# Mutations in a minibinder against a sigma-70 region 2 domain protein

Target, a sigma-70 region 2 domain protein from Nocardioidaceae: MGIDELTDEKLADRVRRGVDAEEAFEELFRRHRAVLLRVARSIVPGEEEDAVAEAYLGLLGVLRSGGGPSYGVRSYLIASARNRALRRAYVRARSVVADVPRLLEGRDGVEPDLTWVHEGDLLSRAFRALTPRQQQVLWALEVEGRRPRELAPVLGCDAAAVSAVAHRARRRLRDLYLAQLAEPEVARAG

Starting minibinder: MSFEEFFKKIQSILDSMPEKHQKKLKEMKEKGYSKEEIEKEADKQLEQFQRLSNFQLEVFYGV

Predicted complex (target, then binder):
Amino acid sequence: MGIDELTDEKLADRVRRGVDAEEAFEELFRRHRAVLLRVARSIVPGEEEDAVAEAYLGLLGVLRSGGGPSYGVRSYLIASARNRALRRAYVRARSVVADVPRLLEGRDGVEPDLTWVHEGDLLSRAFRALTPRQQQVLWALEVEGRRPRELAPVLGCDAAAVSAVAHRARRRLRDLYLAQLAEPEVARAG
Amino acid sequence: MSFEEFFKKIQSILDSMPEKHQKKLKEMKEKGYSKEEIEKEADKQLEQFQRLSNFQLEVFYGV
Repeated sequence: MGIDELTDEKLADRVRRGVDAEEAFEELFRRHRAVLLRVARSIVPGEEEDAVAEAYLGLLGVLRSGGGPSYGVRSYLIASARNRALRRAYVRARSVVADVPRLLEGRDGVEPDLTWVHEGDLLSRAFRALTPRQQQVLWALEVEGRRPRELAPVLGCDAAAVSAVAHRARRRLRDLYLAQLAEPEVARAG
Repeated sequence: MSFEEFFKKIQSILDSMPEKHQKKLKEMKEKGYSKEEIEKEADKQLEQFQRLSNFQLEVFYGV
């Protein structure tokens, strides 16, 4: 089977194992470059090629470490390229603001609002509150598309137990995320 | 909600952060904050973005 006929996941596995890795990675690059450029260009025109290059280098790095996505390689690349383009937009915007003249300090010492600083921390805590089994089950069901009955033998339990674990994990993440969206402000900064 | 819906919600927050954060920096300038104070806020904003972005990829792709 020619390299251009392999799935993204098989190409990524070849890179991970060091089997025809250069050719496999070249095919991943060729296959997805256009969509990644389109996504990045919509966010940071003029820097889209840099954002895309960073996304590919990031993928190469994790694959060579023996890790990286076992599935959803295209979706991973799209998310990575988008986020790297957004990061570049931050740097660009900060540079514009930073060039403004210095203003007098000491006007009624208004502190920056720190509420949103904790949004990522709350989400991370919610995920870390999930047990490794909850994380594994949620991943298999929601991302890999496996059914509870297919996962049950792997975990040594019945399908109802798998479903219950998934339900609790989803509910916990959803409740914390929705609470953050509804009232993300000062009261949670402590 | 599904895990995919959770991913998209996180992405929506990430997509909106640069504009909301730039607005915050502009407001600080209008209120007379120093250049150094504004730069410190911008650094915190970028750190938050990067942390949430890393969390998203870690949670959904195991990286």

All structures and effects on binding were computed, and none was tested experimentally.

## Candidate 1: glutamate, valine and glutamine in place of Met17, Phe49 and Tyr61

Binder Met17 grazed target Tyr90, Phe49 lay against target Asn83, Leu86, Arg87 and Tyr90, and Tyr61 against target Pro69, Ser75 and Tyr76. The predicted effect was negative, and the starting design remained the running best. The candidate could not be placed reliably, possibly because two aromatic contacts were removed together.

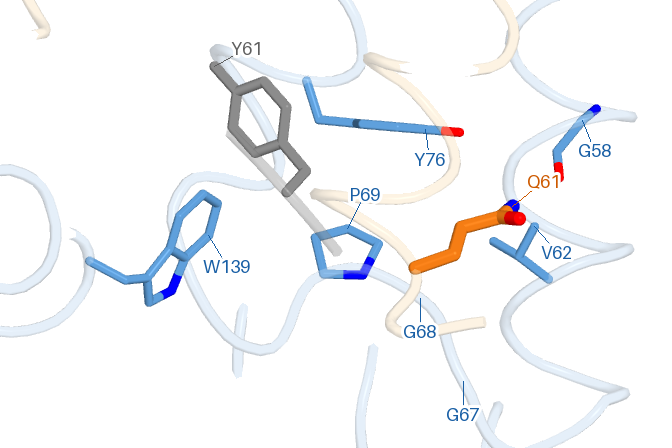
Glutamine (new, orange) in place of Tyr61 (old, gray), overlaid on the earlier pose near target Pro69 and Tyr76 (blue). The close-ups each come from a single predicted structure, whose polar contacts are dashed; the text follows the consensus of the predictions, so the two can differ.

## Candidate 2: aspartate in place of Gln50

Binder Gln50 only brushed target Arg87. The predicted effect was strongly positive, making this the running best. Asp50 formed a salt bridge with that arginine, and the pose shifted, pairing binder Asp15 with target Arg82 and binder Phe6 with target Phe127. Complementary charge probably drove the gain.

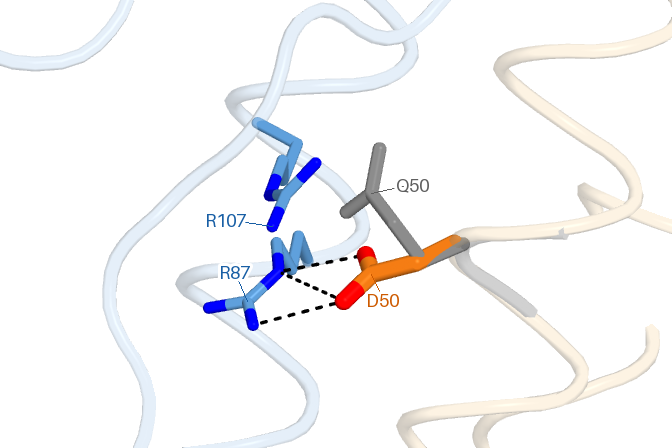
Aspartate in place of Gln50, with target Arg87 and Arg107.

## Candidate 3: aspartate in place of Gly62

Gly62, in the binder's terminal loop, had no stable contact. The predicted effect was neutral, and glycine stayed. Asp62 formed a salt bridge with target Arg174, but the shifted binder lost Asp50's packing against target Arg87 and a hydrogen bond from Tyr61, perhaps cancelling the benefit.

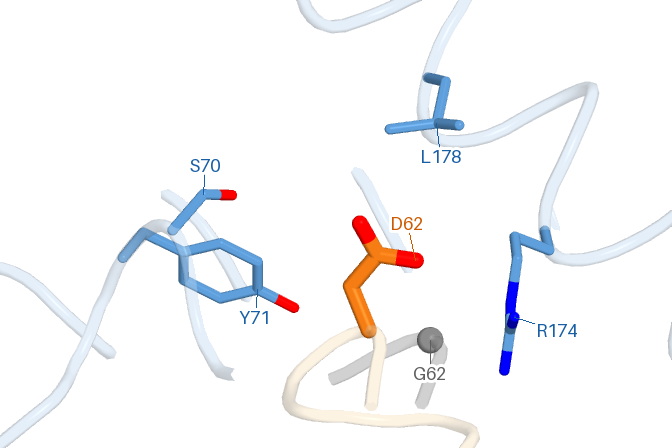
Aspartate in place of Gly62, with target Tyr71 and Arg174.

## Candidate 4: aspartate, serine and aspartate in place of Phe3, Leu57 and Val63

Binder Phe3 touched target Phe127 and Leu173, while binder Leu57 and Val63 met target Tyr76 and Gly68, respectively. The candidate was dropped with a strongly negative predicted effect. No dependable pose emerged. Polar side chains probably suited these nonpolar surfaces poorly, although no mutation was isolated.

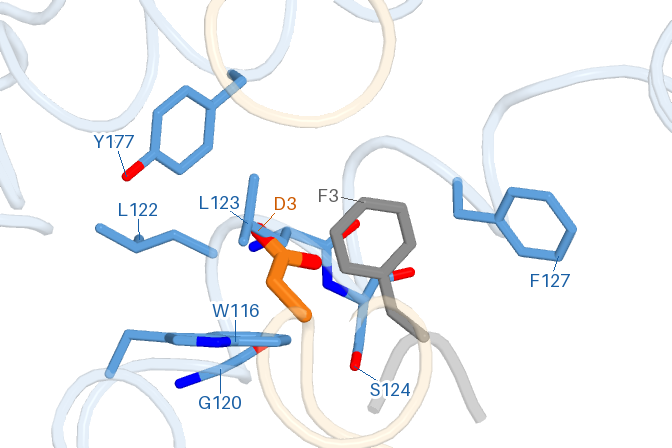
Aspartate in place of Phe3, overlaid on the earlier pose near target Leu123 and Phe127.

## Candidate 5: tyrosine in place of Ser53

Ser53, on the binder's second helix, hydrogen-bonded to target Asn83. The predicted effect was negative, so serine remained. Tyr53 rested against that asparagine and bonded to target Ser80 instead, while binder Phe3 left target Phe127. The bulky ring may have forced a less favorable pose.

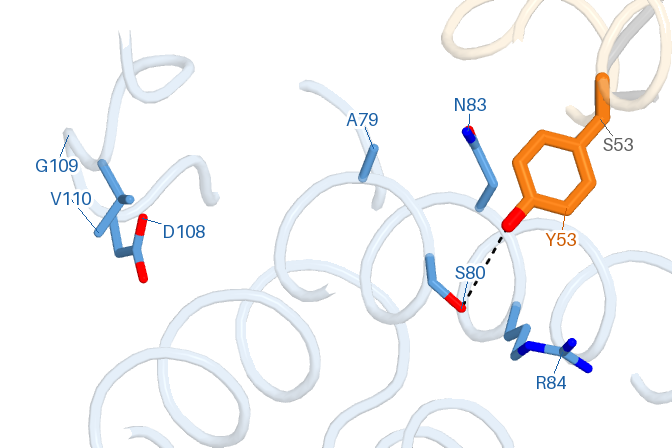
Tyrosine in place of Ser53, with target Ser80 and Asn83.

## Candidate 6: glutamate in place of Lys26, Asp43 and Asp50

Binder Lys26 touched target Val97, and the two aspartates formed salt bridges with target Arg94 and Arg87, respectively. Together the mutations had a negative predicted effect and were discarded. In a shifted pose, Glu50 kept its bridge, Glu43 only skimmed its partner, and Glu26 had no lasting contact. The lost contacts or the longer acid at position 50 could have been responsible.

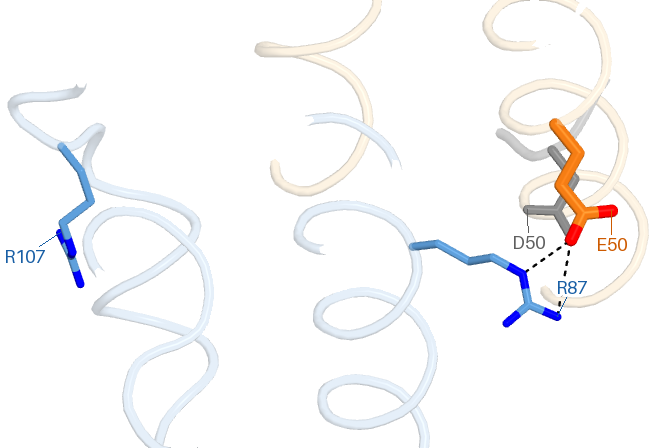
Glutamate in place of Asp50, with target Arg87 and Arg107.

## Candidate 7: leucine, phenylalanine and glutamate in place of Lys9, Gln22 and Leu46

Binder Lys9 had no consistent partner, Gln22 touched target Ala93, and Leu46 met target Arg87, Tyr90 and Val91. The predicted effect was neutral, leaving the running best unchanged. Leu9 grazed target Tyr177, Phe22 covered target Ala93, Val96 and Val97, and Glu46 formed salt bridges with target Arg87 and Arg94. Losing the packing of binder Leu46, and some of Phe3's, may have offset these gains.

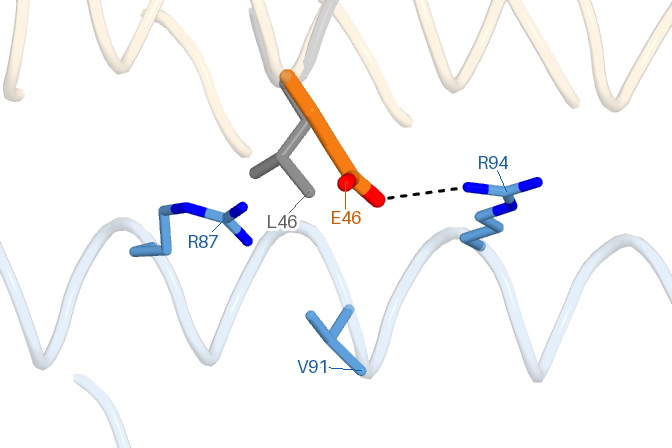
Glutamate in place of Leu46, with target Arg87, Val91 and Arg94.

## Candidate 8: valine, lysine and methionine in place of Phe6, Ile13 and Leu57

Binder Phe6 and Leu57 touched target Phe127 and Tyr76, respectively, while binder Ile13 lacked a stable contact. The predicted effect was positive, and all three mutations entered the running best. As the pose shifted, Val6 met target Trp139, Lys13 hydrogen-bonded to the backbone of target Glu144, and Met57 spanned target Tyr76 and Ala79. Flexible methionine may have fitted better, but the contributions could not be separated.

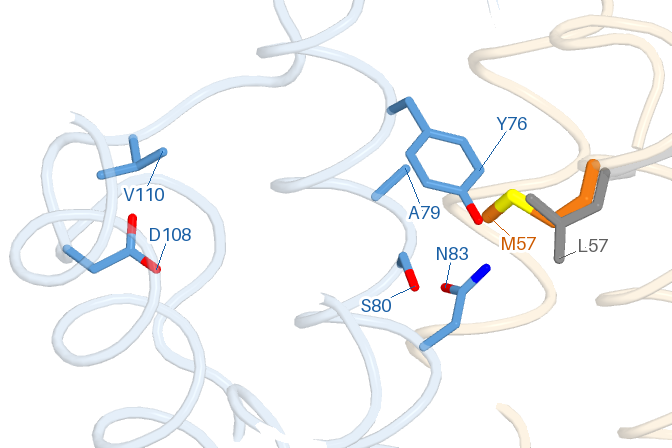
Methionine in place of Leu57, with target Tyr76 and Ala79.

## Candidate 9: isoleucine in place of Gln22

Binder Gln22 now touched target Ala93 and Val100 and hydrogen-bonded to the target backbone at Ala98 and Val100. With a positive predicted effect, this candidate became the running best. Ile22 settled against target Tyr90, Ala93 and Arg94, and the pose shifted, bringing binder Phe3 onto target Trp139 and Val143. Nonpolar packing apparently outweighed the lost hydrogen bonds.

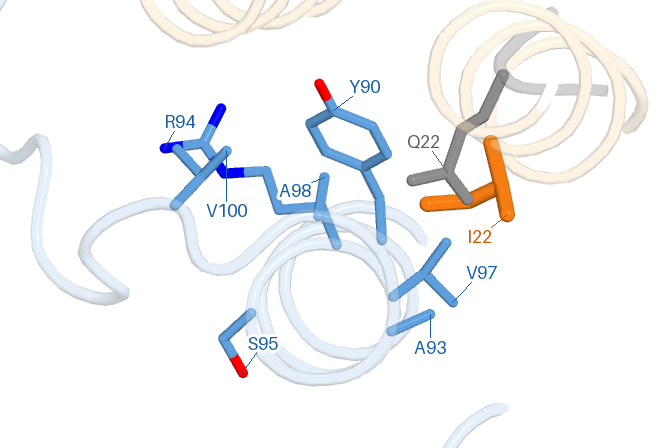
Isoleucine in place of Gln22, with target Tyr90, Ala93 and Arg94.

## Candidate 10: tyrosine in place of Glu47

Binder Glu47 made glancing contact with target Arg107 and Val110. The predicted effect was neutral, and the mutation was not kept. Tyr47 leaned on that arginine, but binder Phe3 lost target Trp139, possibly an even trade.

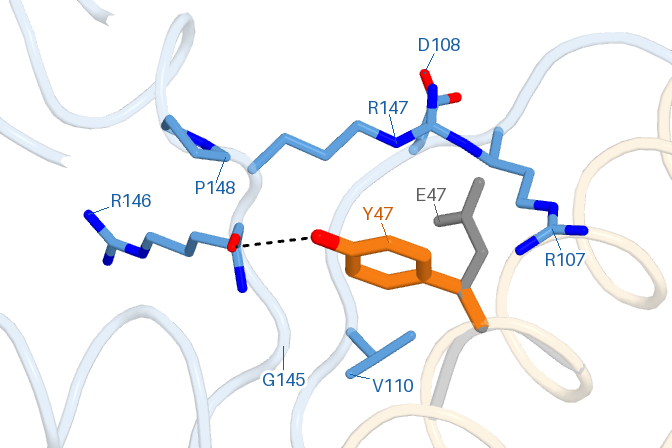
Tyrosine in place of Glu47, with target Arg107 and Val110.

## Candidate 11: tryptophan in place of Asp50

Binder Asp50 held the salt bridge to target Arg87. Here the predicted effect was strongly negative, and aspartate stayed. Trp50 lay against the arginine in a shifted pose, suggesting that bulk could not substitute for charge pairing.

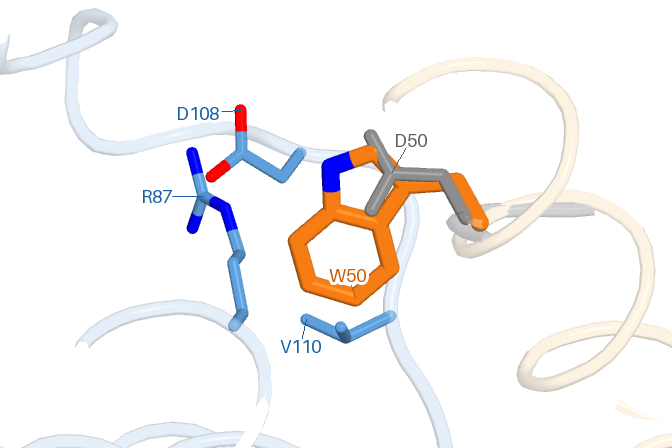
Tryptophan in place of Asp50, with target Arg87, Asp108 and Val110.

## Candidate 12: phenylalanine in place of Leu14

Leu14, on the binder's first helix, lightly touched target Asn83 and Leu86. The mutation had a strongly negative predicted effect and was rejected. Phe14 pressed against both residues, but binder Phe49, Tyr61 and Val63 lost interactions with target Asn83, Ser75 and Tyr76, respectively. The ring probably crowded the center of the interface.

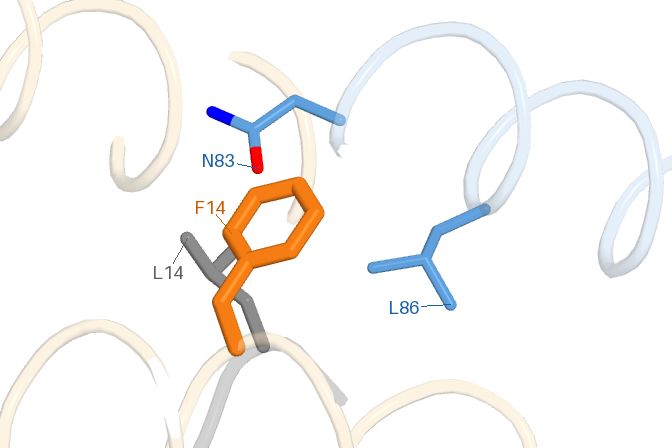
Phenylalanine in place of Leu14, with target Asn83 and Leu86.

## Candidate 13: glutamate in place of Asp43

By this stage binder Asp43 formed a salt bridge with target Arg107. The predicted effect was neutral, and the running best stood. Glu43 only brushed target Arg94 and Arg107, suggesting that the bridge had contributed little.

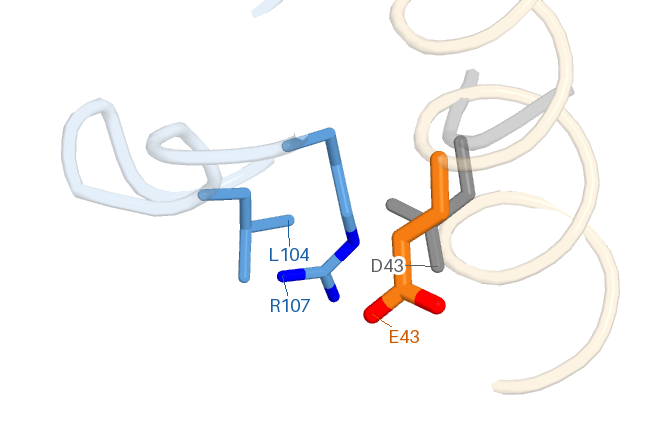
Glutamate in place of Asp43, with target Leu104 and Arg107.

## Candidate 14: phenylalanine in place of Tyr61

Binder Tyr61 hydrogen-bonded to target Ser75 and sat against target Ser75, Tyr76 and Trp139. Removing its hydroxyl had a neutral predicted effect, and tyrosine was retained. Phe61 preserved the packing without the hydrogen bonds, so the ring was probably what mattered.

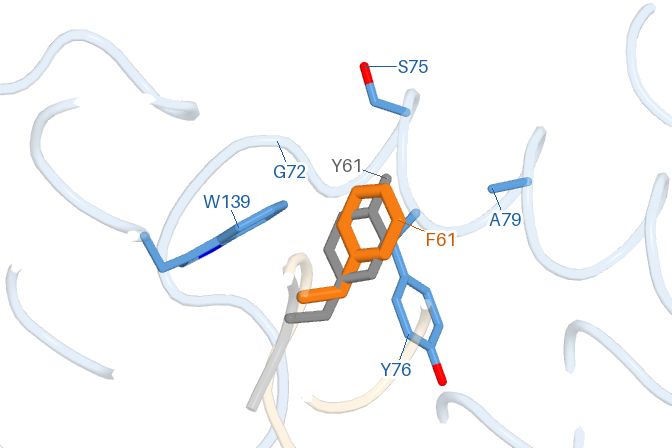
Phenylalanine in place of Tyr61, with target Ser75, Tyr76 and Trp139.

## Candidate 15: tryptophan in place of Asp15

Binder Asp15 formed a salt bridge with target Arg82. The predicted effect was negative, and the candidate was set aside. Trp15 touched target Ile43, Arg82 and Leu86, but the bridge disappeared, as did binder Gln11's hydrogen bond to target Asn83. The added packing seemingly fell short of replacing these polar interactions.

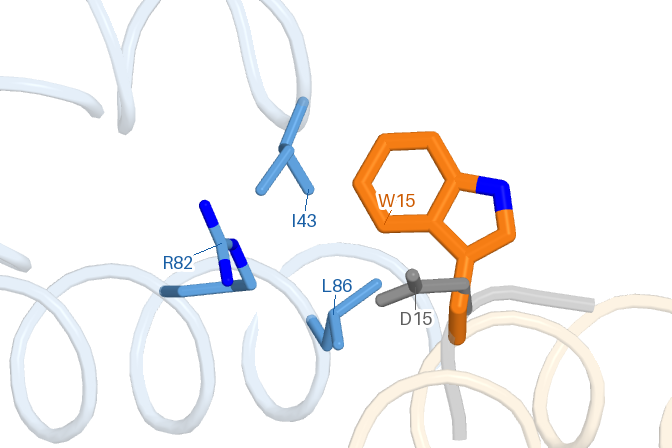
Tryptophan in place of Asp15, with target Ile43, Arg82 and Leu86.

## The final design and the target's preferences

Candidate 9 was the best overall, with a strongly positive predicted effect relative to the start. It carried the new residues Val6, Lys13, Ile22, Asp50 and Met57, and its interface was modeled with confidence.

Final sequence: MSFEEVFKKIQSKLDSMPEKHIKKLKEMKEKGYSKEEIEKEADKQLEQFDRLSNFQMEVFYGV

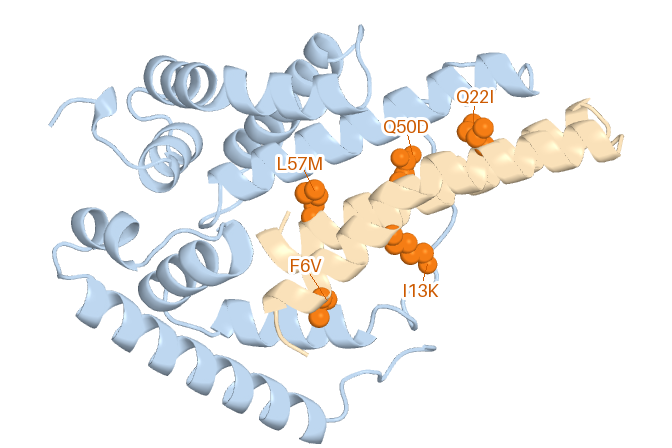
The final complex, with the target pale blue, the binder pale orange and side chains differing from the start as orange spheres.

The predictions favored aspartates at binder positions 50 and 15, facing target Arg87 and Arg82, with position 50 showing the larger effect. Salt bridges from binder positions 43 and 62 brought no evident net benefit.

They also favored isoleucine at binder position 22, against target Tyr90, Ala93 and Arg94. Nonpolar side chains appeared to suit binder positions 3 (target Phe127 and Leu173), 49 (target Leu86) and 57 (target Tyr76), although that evidence came from combined mutations. Either tyrosine or phenylalanine served at position 61.

Around target Asn83, the predictions favored keeping the binder's small, hydrogen-bonding Ser53 and moderately sized Leu14. They argued against aromatic bulk at those two positions, tryptophan in place of Asp15 or Asp50, and making several nonpolar contact residues polar at once.